An antibody Fv against the strand edge of ribosome hibernation promoting factor

An exposed β-strand poses an awkward chemical problem. Its backbone amides and carbonyls need precisely aligned partners, yet those groups look much the same in every protein, so recognition must also draw on nearby side chains. On this target, ribosome hibernation promoting factor from Verrucomicrobiota, the strand lies beside a helix that mixes acidic and hydrophobic residues. Every complex described here is a computed model, and every outcome is a prediction rather than a measurement.

The target sequence: MKFILTTHNVTLTDAIEQHVLMRIEKLENIDRWLIDARVCLEKDHTGKSPEKSFKCSIRLGIRGRDLYAEDREADLYAAVDVAVKKIEQQLRQKHSRAKAKKKTVAARLKERVRTERG

The starting Fv: VH: EVQLVESGGGLVQPGGSLRLSCAASGFTGDIFVINWVRQAPGKGLEWVGEIEYRSGSYTTHYAESVKGRFTISRDDSKNSLYLQMNSLKTEDTAVYYCARTLNPRFVIRGDALNFDPWGQGTTVTVSS VL: DIVMTQTPLSLSVTPGQPASISCKSSQSVVDSVGITYLNWVLQKPGQSPQRLIYEVSKRDSGVPDRFSGSGSGTDFTLKISRVEAEDVGVYYCMQSLSPLTFGQGTKLEIK

Co-folded model of the target and the binder:
């Protein structure tokens, strides 16, 4: 998986890097077909909304439509945690829909076999 | 500001061993590859090996000419990397540099980290 | 291994005149998101190498704008619009998509 990190008014440190990488790697464990993860970390330099001064946005490249989430917090690490959690929830929903579709296809095949015997 | 400083070079006989150090200062992040690159007298630059972060651990790769003889390791407590060179040959005579590059698994944009330093180099002479 | 081939291997230039160095890679140095991992490195006499240009055309901080990089695919060019005495040294193209490989180097001299 390719990881793209964009920062705006955020100085990247080892702590920030490790925090982001560990969470993005957990997404790879959920879905082995990930193409890329595009993460943007931003600090609002105007000071107008200090409770929402840090933004994390994540675009997750998968087969089909990309997944997207963002979050704003007073703390950068919190913004990352919430944005990752939102993406994780979307990935789990995608997997649940795929399981339901396979189950429906299997049920339709069983019904066809019974009908053709008759 | 990131600086890389090599040390540990010297004169050694063929078949001997030597350990080079690369001390890093400043931000060193796991998104970078740290490379050992050498330059024989009057010659061009030749990649020797690398260490990179991958999937929660560090992975090393080596040029075919040094594979099995050279080993790269790191010591996070000292923010340092090492190149252990065994079974040295006269053709290993060179100035050895450590150099940082961005791991191509990662793309960095914005006001951060498009600075890929080279160290000043340390000289290894393998001669009888 | 991605082989990098530079031409010329030596340049002798009158101060104030332009210089051009070509670099060809044996295979693509472009990744899945369109980033081209082609770099230019200068080694001045008696000094360690230093990167001048990354991603084909992006200058590192402090590199004068008389240096420009261009190219696409496997063909790349470094140009110096007006050579100065401080520009002497050996120029290497380098790819960083895979384990590093370097061109042979181009020695730039003032005549």
């Amino acid at each position: 998986m390719k990881f793209i990190l964009t920062t705006h008014n955020v100085t990247l440190t080892d702590a920030i890097e490790q925090h982001v990488l560990m969470r993005i790697e957990k997404l790879e464990n959920i879905d082995r077909w990930l193409i890329d993860a595009r993460v943007c970390l931003e600090k609002d330099h105007t000071g107008k909304s200090p409770e929402k001064s840090f933004k994390c946005s994540i675009r997750l490249g998968i087969r089909g439509r990309d997944l997207y989430a963002e979050d704003r917090e007073a703390d950068l690490y919190a913004a990352v945690d919430v944005a990752v959690k939102k993406i994780e929830q979307q990935l789990r929903q995608k997997h649940s829909r795929a399981k339901a579709k396979k189950k429906t296809v299997a049920a339709r095949l069983k019904e066809r076999v019974r009908t053709e015997r008759g | 500001e990131v600086q890389l400083v090599e040390s540990g070079g010297g004169l050694v006989q063929p078949g001997g061993s030597l350990r080079l150090s690369c001390a890093a200062s400043g931000f060193t992040g796991d998104i970078f590859v740290i490379n050992w690159v050498r330059q024989a007298p009057g010659k061009g630059l030749e990649w020797v090996g690398e260490i990179e972060y991958r999937s929660g651990s560090y992975t090393t790769h080596y040029a075919e000419s040094v594979k099995g003889r050279f080993t790269i390791s790191r010591d996070d407590s000292k923010n340092s990397l090492y190149l252990q060179m065994n079974s040295l040959k006269t053709e290993d005579t060179a100035v050895y540099y450590c150099a940082r590059t961005l791991n191509p698994r990662f793309v960095i944009r914005g006001d951060a980290l498009n600075f890929d330093p080279w160290g000043q180099g340390t000289t290894v002479t393998v001669s009888s | 291994d991605i082989v990098m081939t530079q031409t010329p291997l030596s340049l002798s230039v009158t101060p104030g005149q332009p210089a051009s160095i070509s670099c060809k890679s044996s295979q693509s140095v472009v990744d899945s998101v369109g980033i081209t991992y082609l770099n230019w490195v200068l080694q001045k006499p008696g000094q360690s190498p230093q990167r001048l240009i990354y991603e084909v055309s992006k200058r590192d901080s402090g590199v004068p704008d008389r240096f420009s990089g261009s190219g696409s695919g496997t063909d790349f060019t470094l140009k110096i619009s007006r050579v100065e005495a401080e520009d002497v040294g050996v120029y290497y193209c380098m790819q960083s998509l895979s384990p590093l490989t370097f061109g042979q180097g181009t020695k730039l001299e003032i005549k």

Numbering is sequential along each chain, with binder residues marked VH or VL. At the start, CDR-H3 pairs with the target strand from Phe3 to Thr7, CDR-H1 and CDR-H2 meet the helix, and CDR-L1 gathers around target Lys2. Each mutant is made from and compared with the incumbent, the best design so far.

1. VH arginine 109 to aspartate reverses a charge in CDR-H3, where the arginine pairs with the backbone of target Leu5 and Thr7 and rests against Thr6. The mutant is expected to be a weaker binder and is dropped. Aspartate keeps those contacts, but VH Asp111 loses its hydrogen bond to the target Asn9 backbone. A carboxylate so near Asp111 may unsettle the loop, and aspartate generally suits strands poorly.

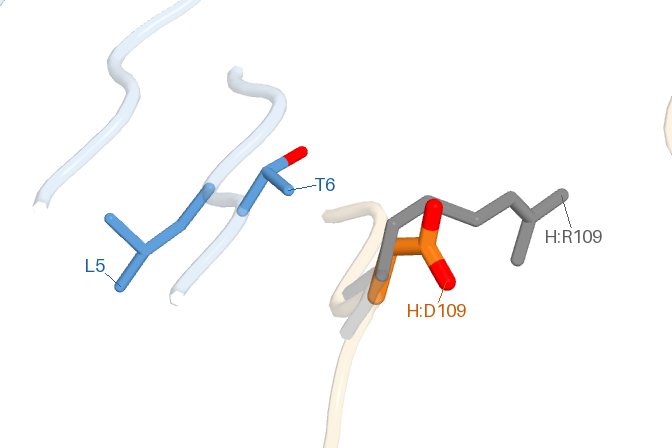
VH arginine 109 (gray) to aspartate (orange), with target Leu5 and Thr6 in blue. Dashes in these pictures mark polar contacts in a single prediction; a bond that most other predictions lack is treated as absent in the text.

2. VH phenylalanine 115 to glutamate changes a CDR-H3 residue that has no lasting contact with the target. The calculation favors this mutant, which becomes the incumbent. Glutamate makes no lasting contact either, so the interface offers no direct explanation.

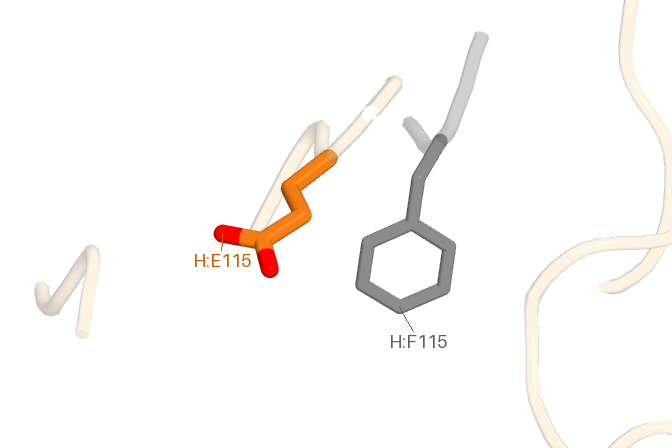
VH phenylalanine 115 to glutamate, with no target residue near enough to show.

3. VH phenylalanine 32 to arginine comes with VH arginine 105 to glutamate. The phenylalanine, in CDR-H1, grazes target Glu17, while the CDR-H3 arginine hydrogen-bonds to the backbone of target Met1 and Phe3. The pair is predicted to be strongly deleterious, and the incumbent stays. VH Arg32 forms a salt bridge with Glu17 and VH Glu105 keeps the backbone bonds, but VH Ile108 loses touch with target Leu5. Glutamate may be unwelcome near the acidic helix, though either mutation could be responsible.

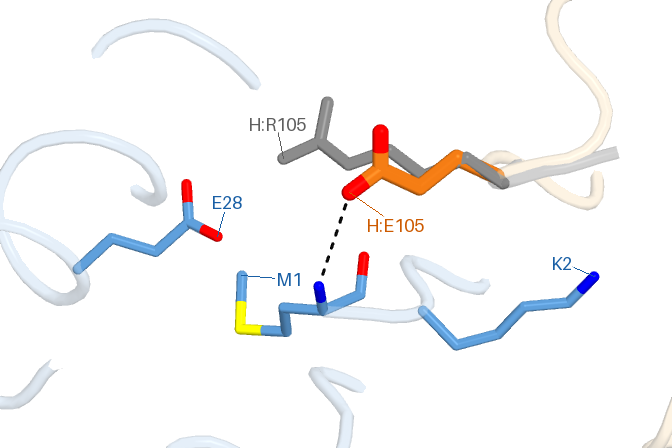
VH arginine 105 to glutamate, with target Met1, Lys2 and Glu28.

4. VH valine 107 to threonine and VH arginine 109 to leucine both alter the paired stretch of CDR-H3, where the old side chains lie against target Ile4 and Thr6, respectively. This mutant is far inferior by the score and is set aside. Pairing and packing persist, and the threonine adds a hydrogen bond to target Lys2. The contacts do not explain the loss, although a hydroxyl beside hydrophobic Ile4 or the removal of arginine could contribute.

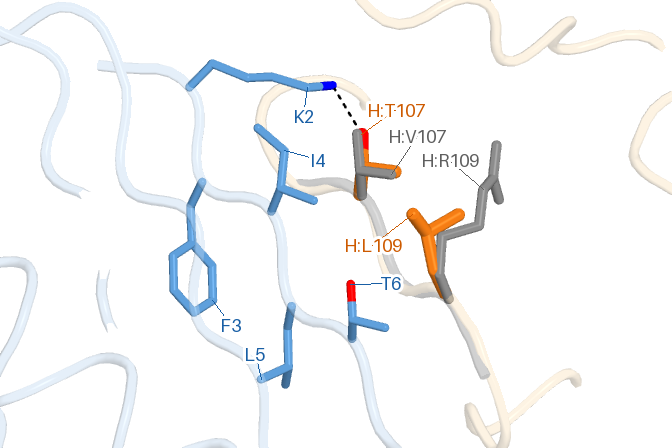
VH valine 107 to threonine and arginine 109 to leucine, along target Lys2 through Thr6.

5. VH isoleucine 108 to leucine shifts a branch in the CDR-H3 side chain that sits against target Leu5. The mutation is predicted to be beneficial and is carried forward. Leucine still meets Leu5, while VH Phe27 gains contact with target Glu17 and VH Ala112 with target Thr7. The new shape may let the surrounding loops settle closer.

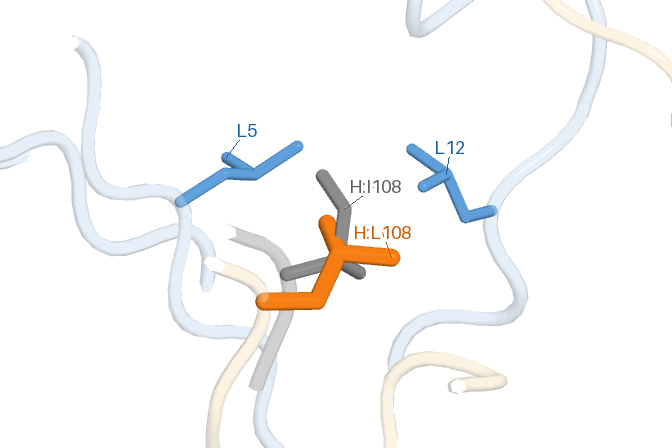
VH isoleucine 108 to leucine, with target Leu5 and Leu12.

6. VH glycine 110 to leucine adds a side chain where CDR-H3 only brushes target Thr6 and Thr7. The calculation heavily disfavors it, so glycine stays. Leucine presses against Thr7, and VH Arg105 gains a salt bridge to target Glu25. However, backbone hydrogen bonds disappear from VH Asp111 and Ala112 to Thr7, and from VH Ile31 to target Glu17. The loop probably needs glycine's small size or flexibility here.

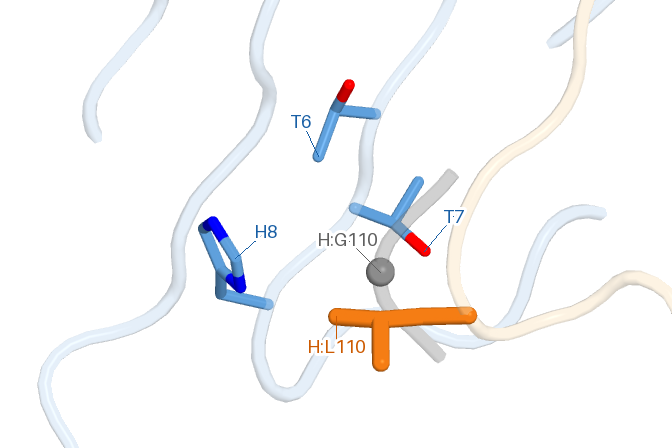
VH glycine 110 to leucine, with target Thr6, Thr7 and His8.

7. VH aspartate 30 to tyrosine is combined with VL valine 33 to tyrosine. The CDR-H1 aspartate hydrogen-bonds through its backbone to target Glu17, leaving like charges close together, and the CDR-L1 valine touches target Lys2. Expected to be a stronger binder, this mutant takes over as incumbent. VH Tyr30 keeps the backbone bond, hydrogen-bonds to target Gln18 and covers Gln18, Leu21 and Met22. VL Tyr33 spreads across target Lys2, Ile4 and Asp36, hydrogen-bonding to the last. CDR-H1 gives up a contact with target Leu12 and a bond to Asp14. Relief of repulsion and broader packing are both plausible reasons for the gain.

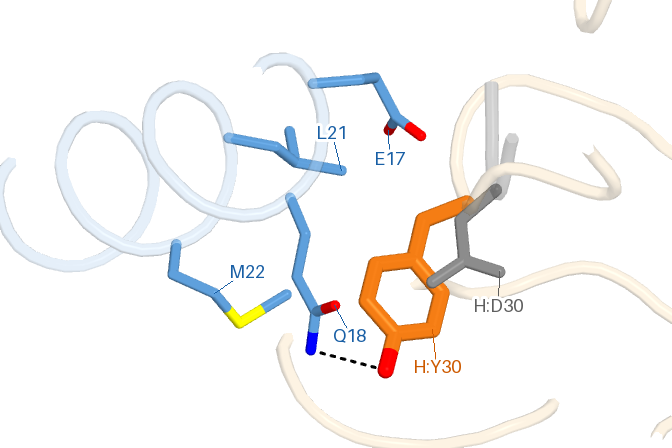
VH aspartate 30 to tyrosine, with target Glu17, Gln18, Leu21 and Met22.

8. VH phenylalanine 27 to asparagine accompanies VH glycine 110 to threonine. The CDR-H1 ring rests on target Asp14, and the glycine skims target Thr6, Thr7 and His8. The result is inferior by the score, and neither mutation is kept. Asparagine makes hydrogen bonds with target Asp14 and Glu17. Threonine bonds to Thr7, but VH Asp111 loses its backbone pairing and other contacts there. This echoes mutant 6 and casts suspicion on position 110, without clearing the asparagine.

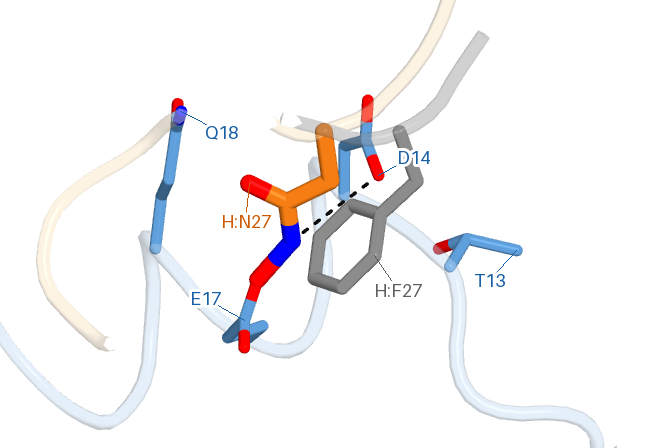
VH phenylalanine 27 to asparagine, with target Thr13, Asp14, Glu17 and Gln18.

9. VH aspartate 111 to histidine replaces a CDR-H3 residue that nestles against target Thr7 and His8, hydrogen-bonding to Thr7 and the backbone of Asn9 and Val10. The mutation is predicted to be deleterious and is discarded. Histidine makes only glancing contact, and VH Ala112 loses its bond to Thr7. New contacts from VH Arg105 to target Glu25 and VH Leu108 to target Leu12 do not compensate. A compact carboxylate likely fits these backbone amides better than a ring does.

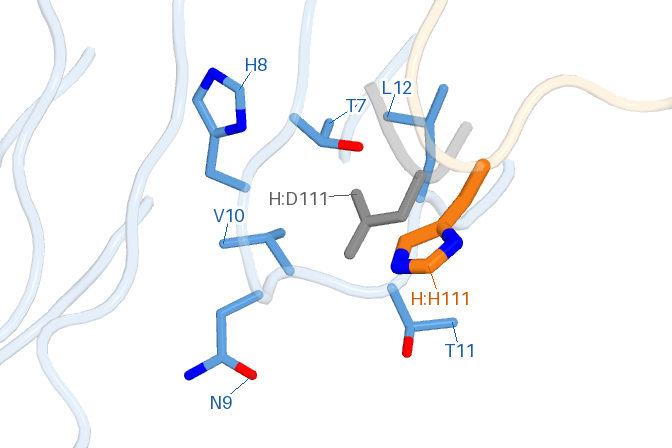
VH aspartate 111 to histidine, with target Thr7 through Leu12.

10. VH tyrosine 30 to asparagine puts a small amide in place of the ring lying over target Gln18, Leu21 and Met22. The change is predicted to be neutral, and tyrosine is retained. Asparagine keeps only the backbone bond to target Glu17, while VH Phe27 regains target Leu12 and VH Gly29 its bond to target Asp14. These may offset the lost packing. The ring seems dispensable, so mutant 7 may owe more to losing the negative charge or gaining VL Tyr33.

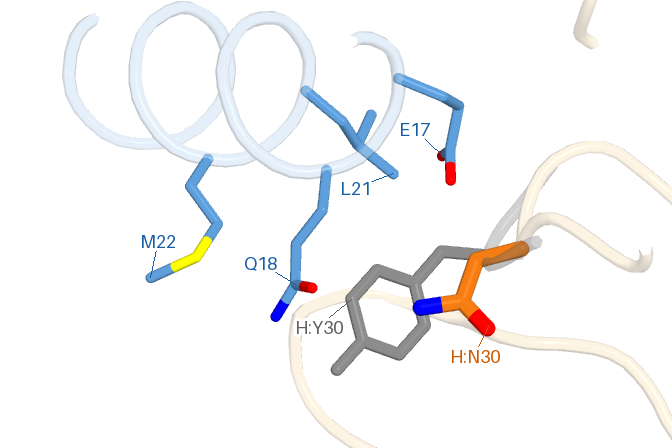
VH tyrosine 30 to asparagine, with target Glu17, Gln18, Leu21 and Met22.

11. VH isoleucine 31 to phenylalanine enlarges a CDR-H1 residue that touches target Glu17 and bonds to it through the backbone. The mutant is about level by the score, leaving the incumbent in place. Phenylalanine preserves those contacts and also reaches target Phe3, Leu5, Leu12 and Leu21. The cost of accommodating the ring may cancel the extra burial.

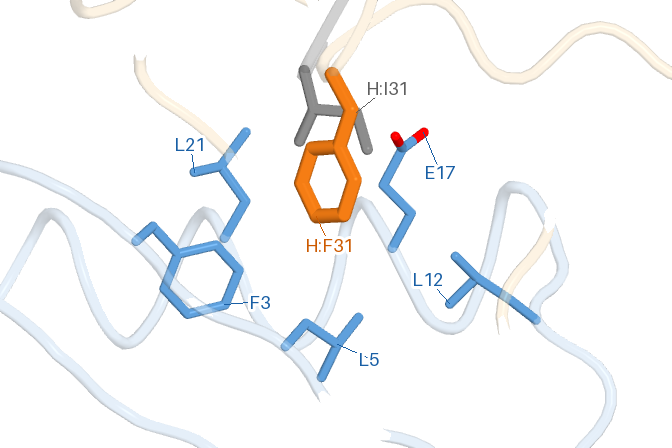
VH isoleucine 31 to phenylalanine, with target Phe3, Leu5, Leu12, Glu17 and Leu21.

12. VH isoleucine 31 to methionine is paired with VL tyrosine 33 to phenylalanine. The isoleucine meets target Glu17, while the tyrosine covers target Lys2 and Ile4 and bonds to Asp36. The calculation has no clear preference, so the incumbent stands. Methionine extends to target Leu5 and Leu21, and VH Arg105 gains a salt bridge to target Glu25. Phenylalanine contacts target Lys2, Ile35 and Asp36 without the hydrogen bond. The hydroxyl appears optional, unless the mutations offset each other.

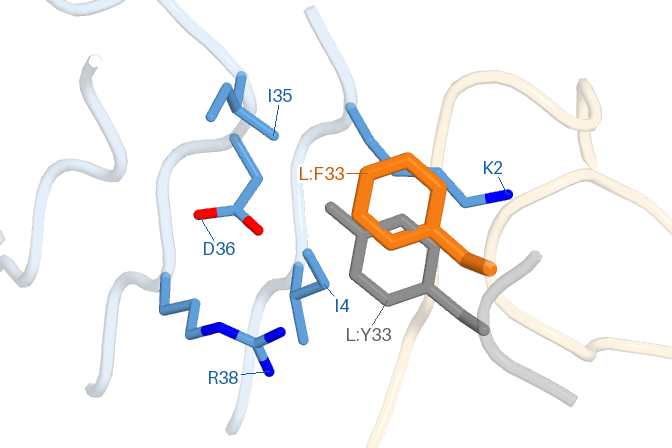
VL tyrosine 33 to phenylalanine, with target Lys2, Ile4, Ile35, Asp36 and Arg38.

13. VH leucine 108 to isoleucine returns the starting residue to the position facing target Leu5. This mutant is expected to be a weaker binder, and leucine remains. Isoleucine still touches Leu5, but VH Tyr30 loses target Met22, and VH Asp111 loses packing and a hydrogen bond at target Thr7. As in mutant 5, branching here seems to influence how the rest of the interface sits.

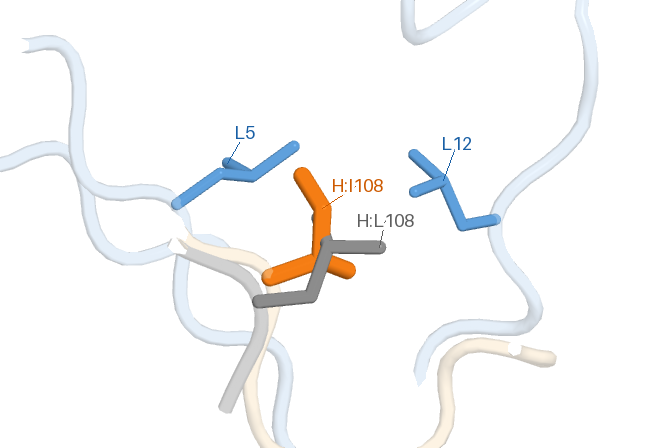
VH leucine 108 to isoleucine, with target Leu5 and Leu12.

14. VH proline 104 to asparagine alters a CDR-H3 residue whose backbone hydrogen-bonds to target Lys2. Predicted to be neutral, the mutation is not adopted. That bond survives, although VH Tyr53 loses its hydrogen bond to target Glu25. A contact made through the backbone may depend little on the side chain here.

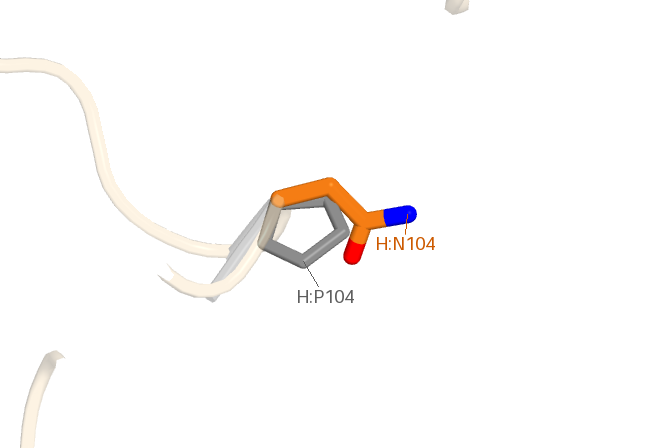
VH proline 104 to asparagine, with no target residue near enough to show.

The best design overall is mutant 7, which carries VH Tyr30, Leu108 and Glu115 with VL Tyr33. It is expected to be a much stronger binder than the start, and its interface is modeled with confidence.

Its sequence: VH: EVQLVESGGGLVQPGGSLRLSCAASGFTGYIFVINWVRQAPGKGLEWVGEIEYRSGSYTTHYAESVKGRFTISRDDSKNSLYLQMNSLKTEDTAVYYCARTLNPRFVLRGDALNEDPWGQGTTVTVSS VL: DIVMTQTPLSLSVTPGQPASISCKSSQSVVDSYGITYLNWVLQKPGQSPQRLIYEVSKRDSGVPDRFSGSGSGTDFTLKISRVEAEDVGVYYCMQSLSPLTFGQGTKLEIK

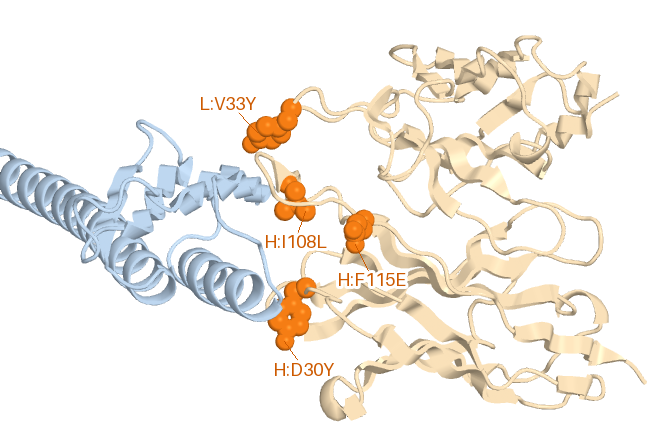
The whole final complex, with the target pale blue, the binder pale orange and side chains that differ from the start as orange spheres.

The predictions favor a binder built around backbone pairing between CDR-H3 and target Phe3 through Thr7. Hydrophobic side chains line this pairing: VH Phe106, never varied here, against target Phe3 and Leu21, VH Val107 against Ile4, and VH Leu108, preferred over isoleucine, against Leu5. Beyond them, the calculation prefers glycine at VH 110 and aspartate at VH 111, which bonds to the target loop.

Around that core, the favored designs have an uncharged residue at VH 30, a hydrophobic one at VH 31, and an aromatic ring at VL 33, where it joins VL Asp31 and Tyr37 around target Lys2. Glutamate is preferred to phenylalanine at VH 115 for unclear reasons. The predictions argue against bulk at VH 110, histidine at VH 111 and aspartate at VH 109. Less certainly, since the evidence comes from double mutants, they discourage an acid at VH 105 or a polar residue at VH 107. Added contacts bring no predicted benefit in these mutants when the hydrogen bonds around target Thr7 are lost in exchange.